# Side-chain replacements in a minibinder against a bacterial DUF1273 domain-containing protein

The target was a bacterial DUF1273 domain-containing protein.

Target sequence: MRNETCCFTGHRQIPPGERAEIASRLERVISDLYQRGIRYYGAGGALGFDALAARTVIRLRENCPGMKLILVLPCLTQTRGWRPEDIAEYERIKAQADKVVYTAQQYTPGCMHRRNRHLVDNSGVCVCYLTRNSGGTAYTVNYAKKQGVNVFNIAENIKL

Starting minibinder sequence: MRLELLLAYPEDPGAPDADVHVALLFRVDGELWFFFANLRRLRIRAVARAGETSPRVFTRRGRRVARRYRRRVLRVLRRLRR

Predicted starting complex, target first:
């Protein structure tokens, strides 16, 4: 099923001035992937791009039969200490996911890394929002490329 | 013998104390290793080869790598905390 699965990875912060354009690009990319037979869409539950991607899938699946949102979460306590509005958004997304997978029960050092590997290891295509060659997003995108996963960067400058 | 920092980033950038729990990716003698650390306490929490799928926070080899490079990694952590 890897060949029918897309995963998302991206920065936790999307500048407010870019949000509408990034959301529009993401909707077009997901619609195109659906037309090409991609049915499963995996997101990590993080703030920023992960949340935007999950919301986009939830919206699009209403008119796309068989489109599924899979949340792959690093642990049960991912939202500890988050602002109340961010926790509420996370819970709304989780409540609407077609499947929720926890790669660990408790926070452990490295659990975010293991969750990101799980997403990539189960996917044939990766849609990313990568604007700088740094952070966990950069590592995850590079890992996807090394594993032969097709990577598409919606930030336009995908030369890394 | 060679230790090179490649990436440093919060494990959870969305958390209110995102600068506390960090992932450091090092090249160690040609291999890629993560050091997962508490930046505020200057404590290495786990060491693992990049690509290792073990649920353990420390393997036998990871403990050896941690001991060998502890002082150098802590120096990196001090610079990052500034």
């Amino acid at each position: 099923m890897r060949n029918e699965t897309c995963c998302f990875t991206g920065h936790r912060q999307i500048p407010p001035g870019e949000r509408a354009e990034i959301a529009s690009r993401l909707e077009r990319v997901i619609s195109d992937l659906y037309q090409r037979g991609i049915r499963y869409y995996g997101a990590g539950g993080a703030l920023g791009f992960d949340a935007l991607a999950a919301r986009t899938v939830i919206r699009l699946r209403e008119n796309c039969p068989g489109m599924k949102l899979i949340l792959v979460l690093p642990c049960l306590t991912q939202t500890r200490g988050w602002r109340p509005e961010d926790i509420a958004e996370y819970e709304r997304i989780k409540a609407q996911a077609d499947k929720v997978v926890y790669t660990a029960q408790q926070y452990t050092p490295g659990c975010m890394h293991r969750r990101n590997r799980h997403l990539v290891d189960n996917s044939g295509v990766c849609v990313c929002y990568l604007t700088r060659n740094s952070g966990g997003t950069a590592y995850t995108v590079n890992y996807a490329k090394k594993q032969g996963v097709n990577v598409f960067n919606i930030a336009e400058n995908i030369k890394l | 013998m060679r230790l090179e920092l490649l990436l440093a980033y919060p494990e959870d950038p969305g958390a209110p104390d995102a600068d506390v729990h960090v992932a450091l990716l090092f090249r160690v003698d040609g291999e890629l290793w993560f050091f997962f650390a508490n930046l505020r306490r200057l404590r290495i929490r786990a060491v693992a080869r990049a690509g290792e799928t073990s649920p353990r926070v420390f393997t036998r080899r990871g403990r050896r790598v941690a001991r060998r490079y502890r002082r150098r990694v802590l120096r990196v952590l001090r610079r990052l905390r500034r």

All structures and outcomes were computed predictions, and none was confirmed by experiment.

## 1. G51D

Binder Gly51, in a loop, made a backbone hydrogen bond to target Arg117. The G51D variant was predicted to bind better and became the template, the design on which further replacements were made. Asp51 kept that bond, while binder Ala50 gained backbone hydrogen bonds to target His113 and Arg117. No salt bridge appeared, so the benefit may have come from restraining a flexible loop.

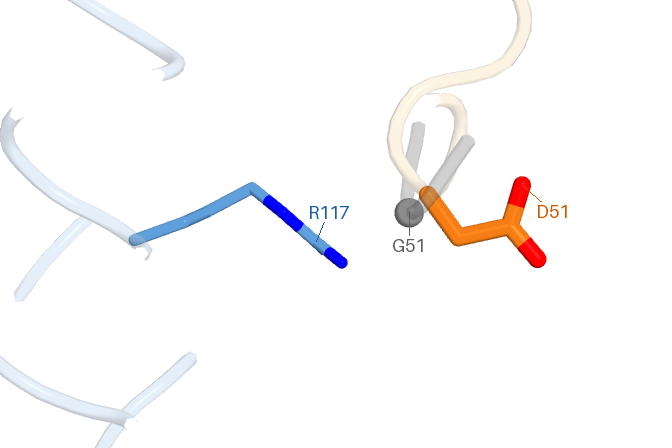
G51D beside target Arg117, with the old side chain in gray, the new one in orange and the target in blue. Here and below, any dashes link polar atoms that lie close in one sampled model; some don't hold up in repeat predictions, and the text doesn't count them.

## 2. L32E

Leu32, on the binder's third strand, had no consistent contact with the target. The predicted affinity of the L32E variant increased greatly, and the replacement was carried forward. Glu32 formed a salt bridge with target Lys146, and this pairing of opposite charges, unavailable to leucine, probably accounted for the gain.

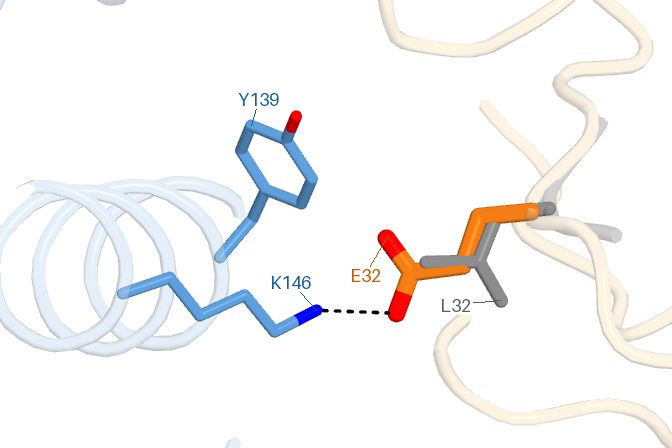
L32E with target Tyr139 and Lys146.

## 3. G14D

Binder loop residue Gly14 only grazed target Arg12 and Leu47. With G14D applied, modelled binding was enhanced, and the variant became the template. Asp14 lay against target Arg12, Leu47 and Trp82, forming a salt bridge with Arg12 and a hydrogen bond to the Leu47 backbone, while its own backbone bonded to Trp82. A short carboxylate appeared well matched to this cluster of positive charge and hydrogen-bond donors.

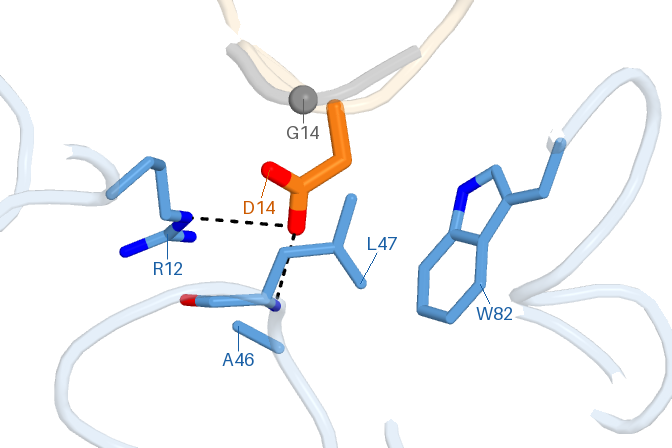
G14D among target Arg12, Ala46, Leu47 and Trp82.

## 4. P16S

Pro16, in the same binder loop, rested on target Gly81. Set against the template, the P16S variant was inferior in predicted binding and was not retained. Ser16 scarcely reached Gly81, although binder residues 50 to 52 gained contacts with target Tyr139 and Arg117. Losing the packing and rigidity of the proline ring probably outweighed those additions.

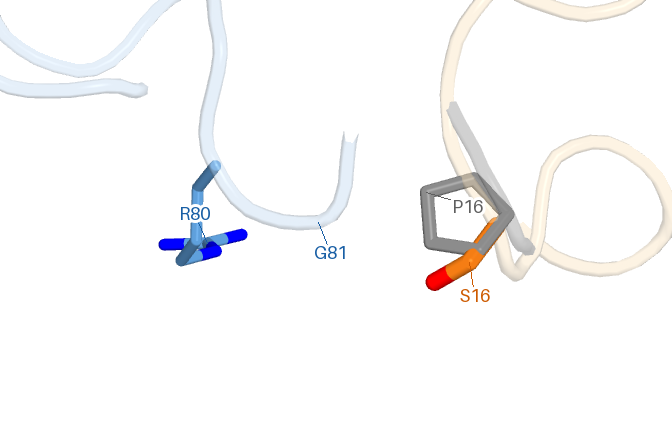
P16S near target Arg80 and Gly81.

## 5. P16Y

P16Y placed an aromatic ring where the binder's proline had met target Gly81. Predicted binding moved sharply downward. Tyr16 packed against target Arg80 and hydrogen-bonded to it, but binder Asp14 lost its backbone bond to target Trp82. Since both a small and a large replacement fared worse, proline's contribution plausibly lay in shaping the loop.

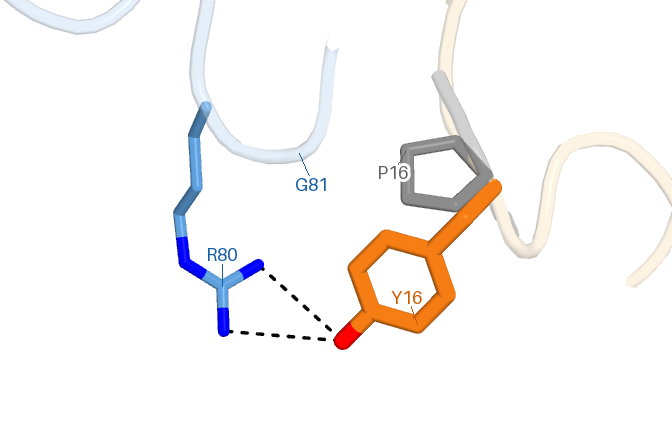
P16Y near target Arg80 and Gly81.

## 6. D12G, R45K and S54T

In the binder, loop residue Asp12 contacted target Met112, fourth-strand Arg45 met target Pro109, and loop residue Ser54 brushed target Arg114. The variant combining D12G, R45K and S54T was predicted to bind far worse and was dropped. Gly12 made only glancing contacts, and Lys45 and Thr54 made none that persisted. Binder Pro13 and Asp14 both lost their hold on target Arg12, including the salt bridge. Glycine may have loosened that loop, but the three effects could not be separated.

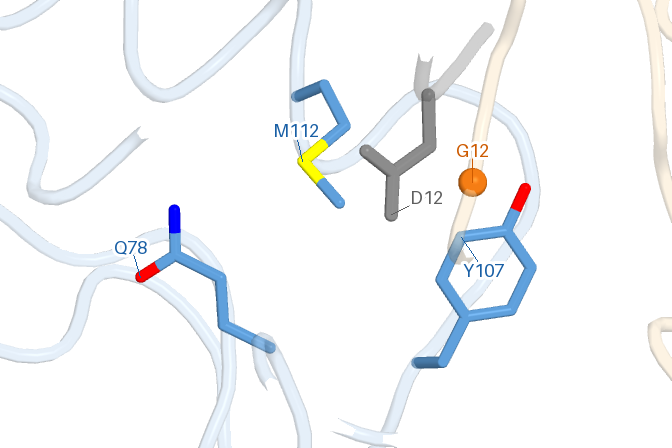
D12G with target Gln78, Tyr107 and Met112.

## 7. D12I, D14W and F34Y

Binder Asp12 touched target Met112, Asp14 engaged target Arg12, Leu47 and Trp82, and third-strand Phe34 lay against target His113 and Tyr139. With D12I, D14W and F34Y together, computed affinity decreased steeply. The variant could not be placed reliably on the target, leaving its contacts unknown. Exchanging the Asp14 carboxylate for a bulky indole was a plausible cause, though not an isolated one.

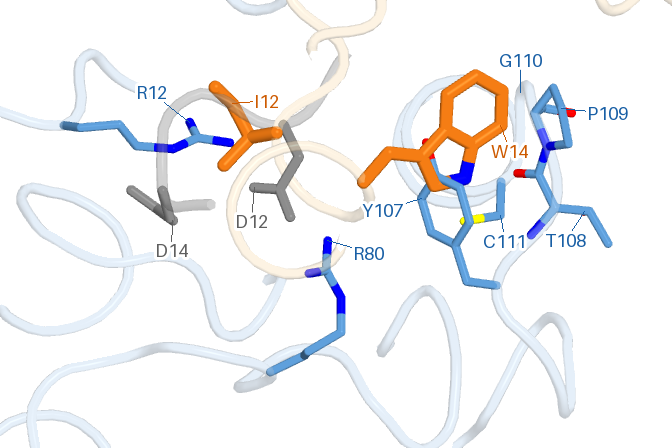
D14W and D12I laid onto the template's pose, with target Arg12, Arg80 and Tyr107 to Cys111.

## 8. A46T

Ala46, on the binder's fourth strand, sat against target Pro109. With A46T applied, binding was expected to remain about the same, and the template kept alanine. Thr46 preserved the contact and added none, suggesting room for a slightly larger side chain but no partner for its hydroxyl.

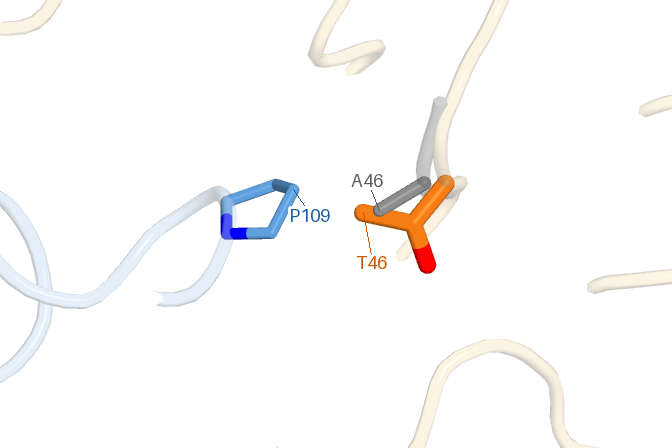
A46T beside target Pro109.

## 9. L25F, T53V and V57R

Leu25, on the binder's second strand, contacted target Tyr139, while binder loop residues Thr53 and Val57 skimmed target Arg114 and Pro109, respectively. Compared with the template, the variant carrying L25F, T53V and V57R showed superior predicted binding, and all three replacements were carried forward. Phe25 stayed against Tyr139, Val53 and Arg57 remained peripheral, and binder Leu7 gained contact with target Ala138. Aromatic packing by Phe25 offered a reasonable explanation, but no replacement was tested alone.

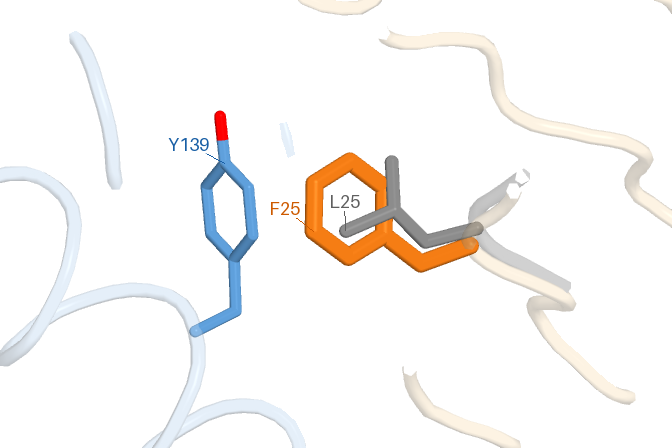
L25F beside target Tyr139.

## 10. A15R

Binder loop residue Ala15 had no stable partner on the target. A15R moved predicted binding in neither direction and was not adopted. Arg15 lay against target Arg80 and Tyr107, but brought its positive charge close to that of Arg80, and binder Glu11 lost its hydrogen bond to Tyr107. These costs may have cancelled the added packing.

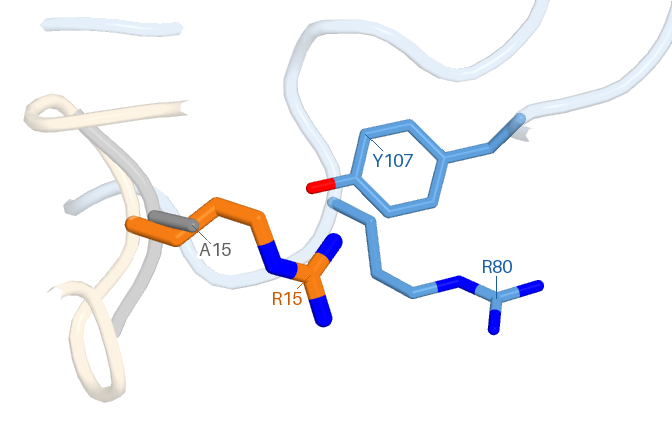
A15R with target Arg80 and Tyr107.

## 11. D14P

Binder Asp14 held a salt bridge with target Arg12 and hydrogen bonds with target Leu47 and Trp82. The D14P variant was modelled as a much poorer binder and was discarded. Pro14 made no lasting contact, and binder Glu11 lost its bonds to target Tyr107 and Gly110. Proline lacks both a carboxylate and a backbone amide hydrogen, which probably dismantled the polar network. A new salt bridge from binder Asp12 to Arg12 did not compensate.

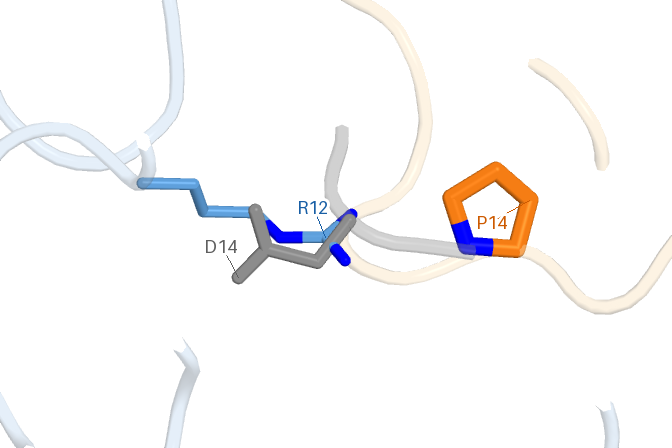
D14P near target Arg12, with the template laid onto the variant's pose.

## 12. F34Y

Binder Phe34 packed against target His113 and Tyr139. When F34Y was made alone, predicted affinity decreased. Tyr34 instead contacted target Gly110 and hydrogen-bonded to its backbone. Binder Phe25 and Glu32 picked up contacts, but binder Phe36 lost its packing on Gly110 and His113, and binder Glu11 its bond to target Tyr107. Accommodating the hydroxyl apparently disturbed a surface better served by a nonpolar ring.

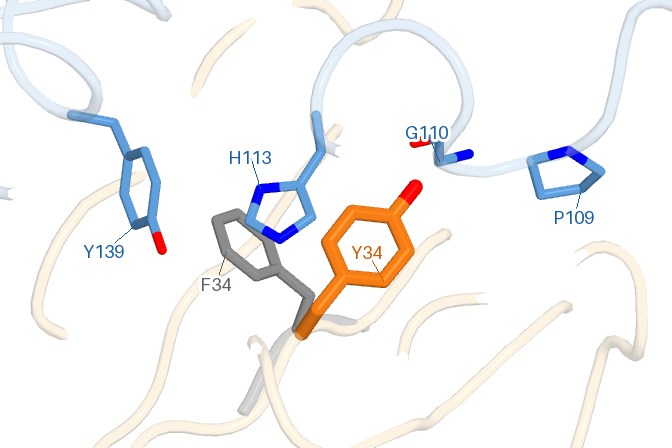
F34Y among target Pro109, Gly110, His113 and Tyr139.

## 13. E32D

Binder Glu32 was paired with target Lys146. With E32D applied, computed binding was reduced, so glutamate stayed. Asp32 still formed the salt bridge, while binder Ala46 lost contact with target Pro109 and binder Glu52 gained a backbone bond to target Arg117. The shorter side chain may have required the binder to shift, although the contacts did not clearly explain the decline.

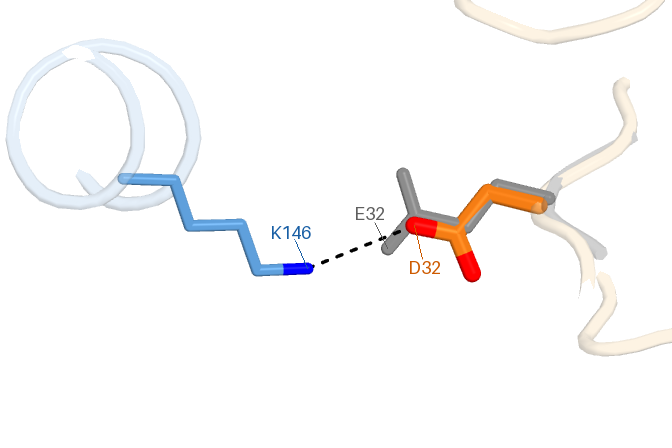
E32D beside target Lys146.

## 14. P13Y

Binder loop residue Pro13 leaned on target Arg12. Set against the template, the P13Y variant was far inferior in predicted binding. No dependable bound arrangement emerged, so new contacts could not be assigned. Tyrosine may have been too large, or proline may have been needed to position the adjacent Asp14.

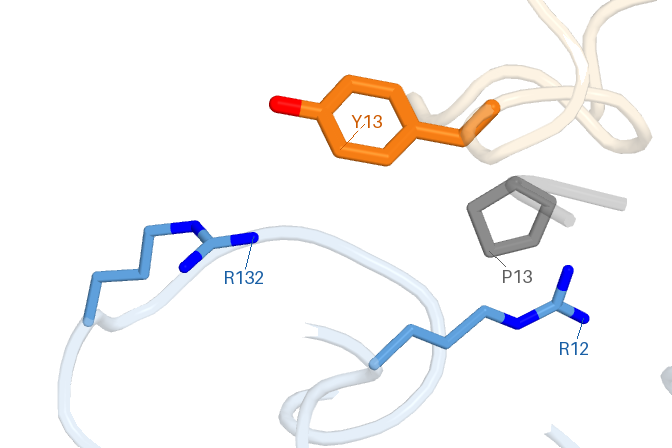
P13Y with target Arg12 and Arg132.

## 15. L7I

Leu7, on the binder's first strand, touched target Ala138 and Tyr139. For L7I, predicted binding showed no clear change, and leucine was retained. Ile7 contacted target Ser134 instead, so the two similarly sized aliphatic side chains seemed to offer comparable packing.

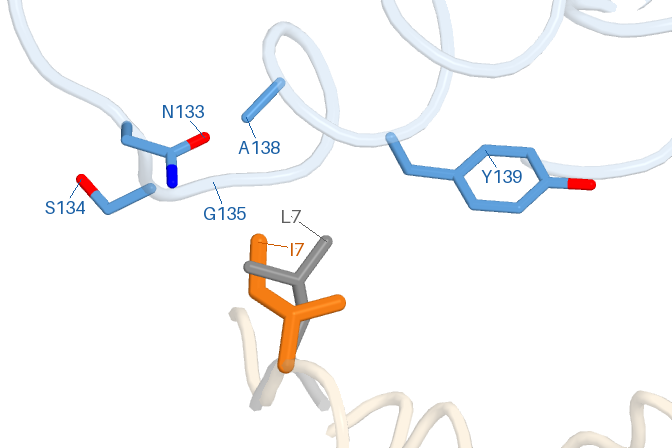
L7I with target Asn133, Ser134, Gly135, Ala138 and Tyr139.

## 16. Y9E

Tyr9, also on the binder's first strand, covered target Gly135, Gly136 and Tyr139. The Y9E variant was predicted to bind far worse and was set aside. Glu9 retained only Gly135, and binder Leu7 lost its contacts with target Ala138 and Tyr139. Glycines leave the backbone exposed, and a broad ring probably covered that surface better than a flexible, charged side chain could.

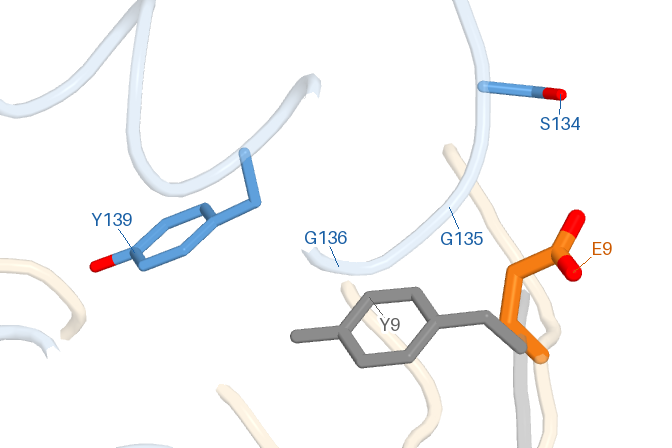
Y9E with target Ser134, Gly135, Gly136 and Tyr139.

## 17. F34V

The ring of binder Phe34 spanned target His113 and Tyr139. The modelled affinity of the F34V variant decreased, leaving the template unchanged. Val34 hardly reached His113, and although binder Phe25 gained contact there, the salt bridge from binder Glu32 to target Lys146 was lost. Taken with F34Y, this suggested that the position needed both bulk and a nonpolar tip.

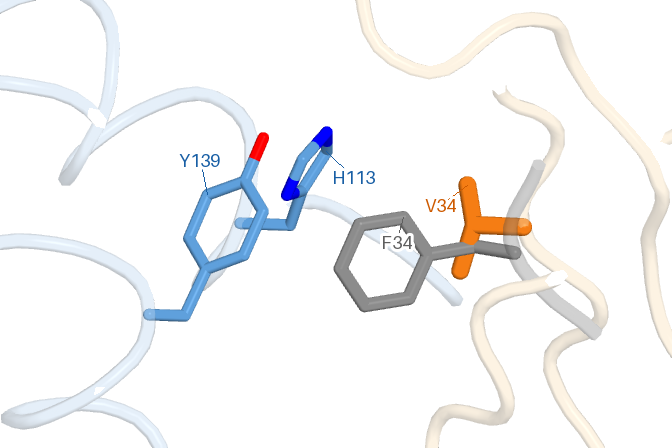
F34V with target His113 and Tyr139.

## The final design and the target's preferences

The best design carried G51D, L32E, G14D, L25F, T53V and V57R. Its interface was modelled with confidence, and its predicted binding was far better than that of the starting design.

Final sequence: MRLELLLAYPEDPDAPDADVHVALFFRVDGEEWFFFANLRRLRIRAVARADEVSPRRFTRRGRRVARRYRRRVLRVLRRLRR

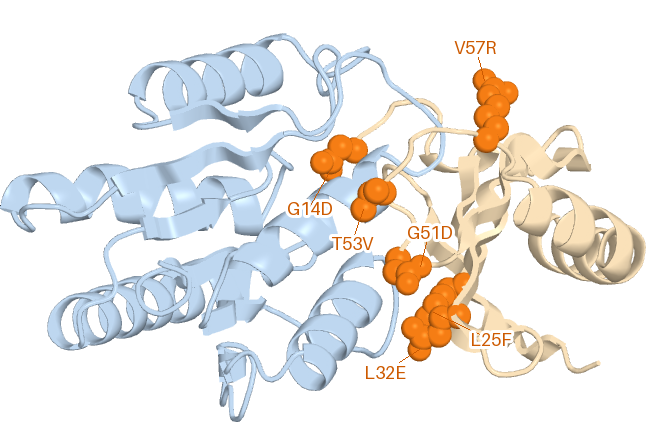
The final complex, with the target in pale blue, the binder in pale orange and side chains differing from the start as orange spheres.

The predictions favored an aromatic face on the binder's strands: Tyr9 over target Gly135 and Gly136, Phe34 against target His113 and Tyr139, and Phe36, which was never varied, over target Pro109, Gly110 and His113. Binder Phe25 joined this face, although its benefit was not isolated. Leucine or isoleucine served at binder position 7, and alanine or threonine at 46.

Around that face, the predictions favored acidic residues opposite the target's positive charges, namely aspartate at binder position 14 for Arg12 and the longer glutamate at 32 for Lys146. They also preferred prolines at binder positions 13 and 16 and aspartate over glycine at 51, probably for their effects on loop shape. The changes to avoid in the binder were replacing those prolines, removing the carboxylate at 14, shortening Glu32, exchanging Tyr9 for an acid, and shrinking Phe34 or giving it a hydroxyl.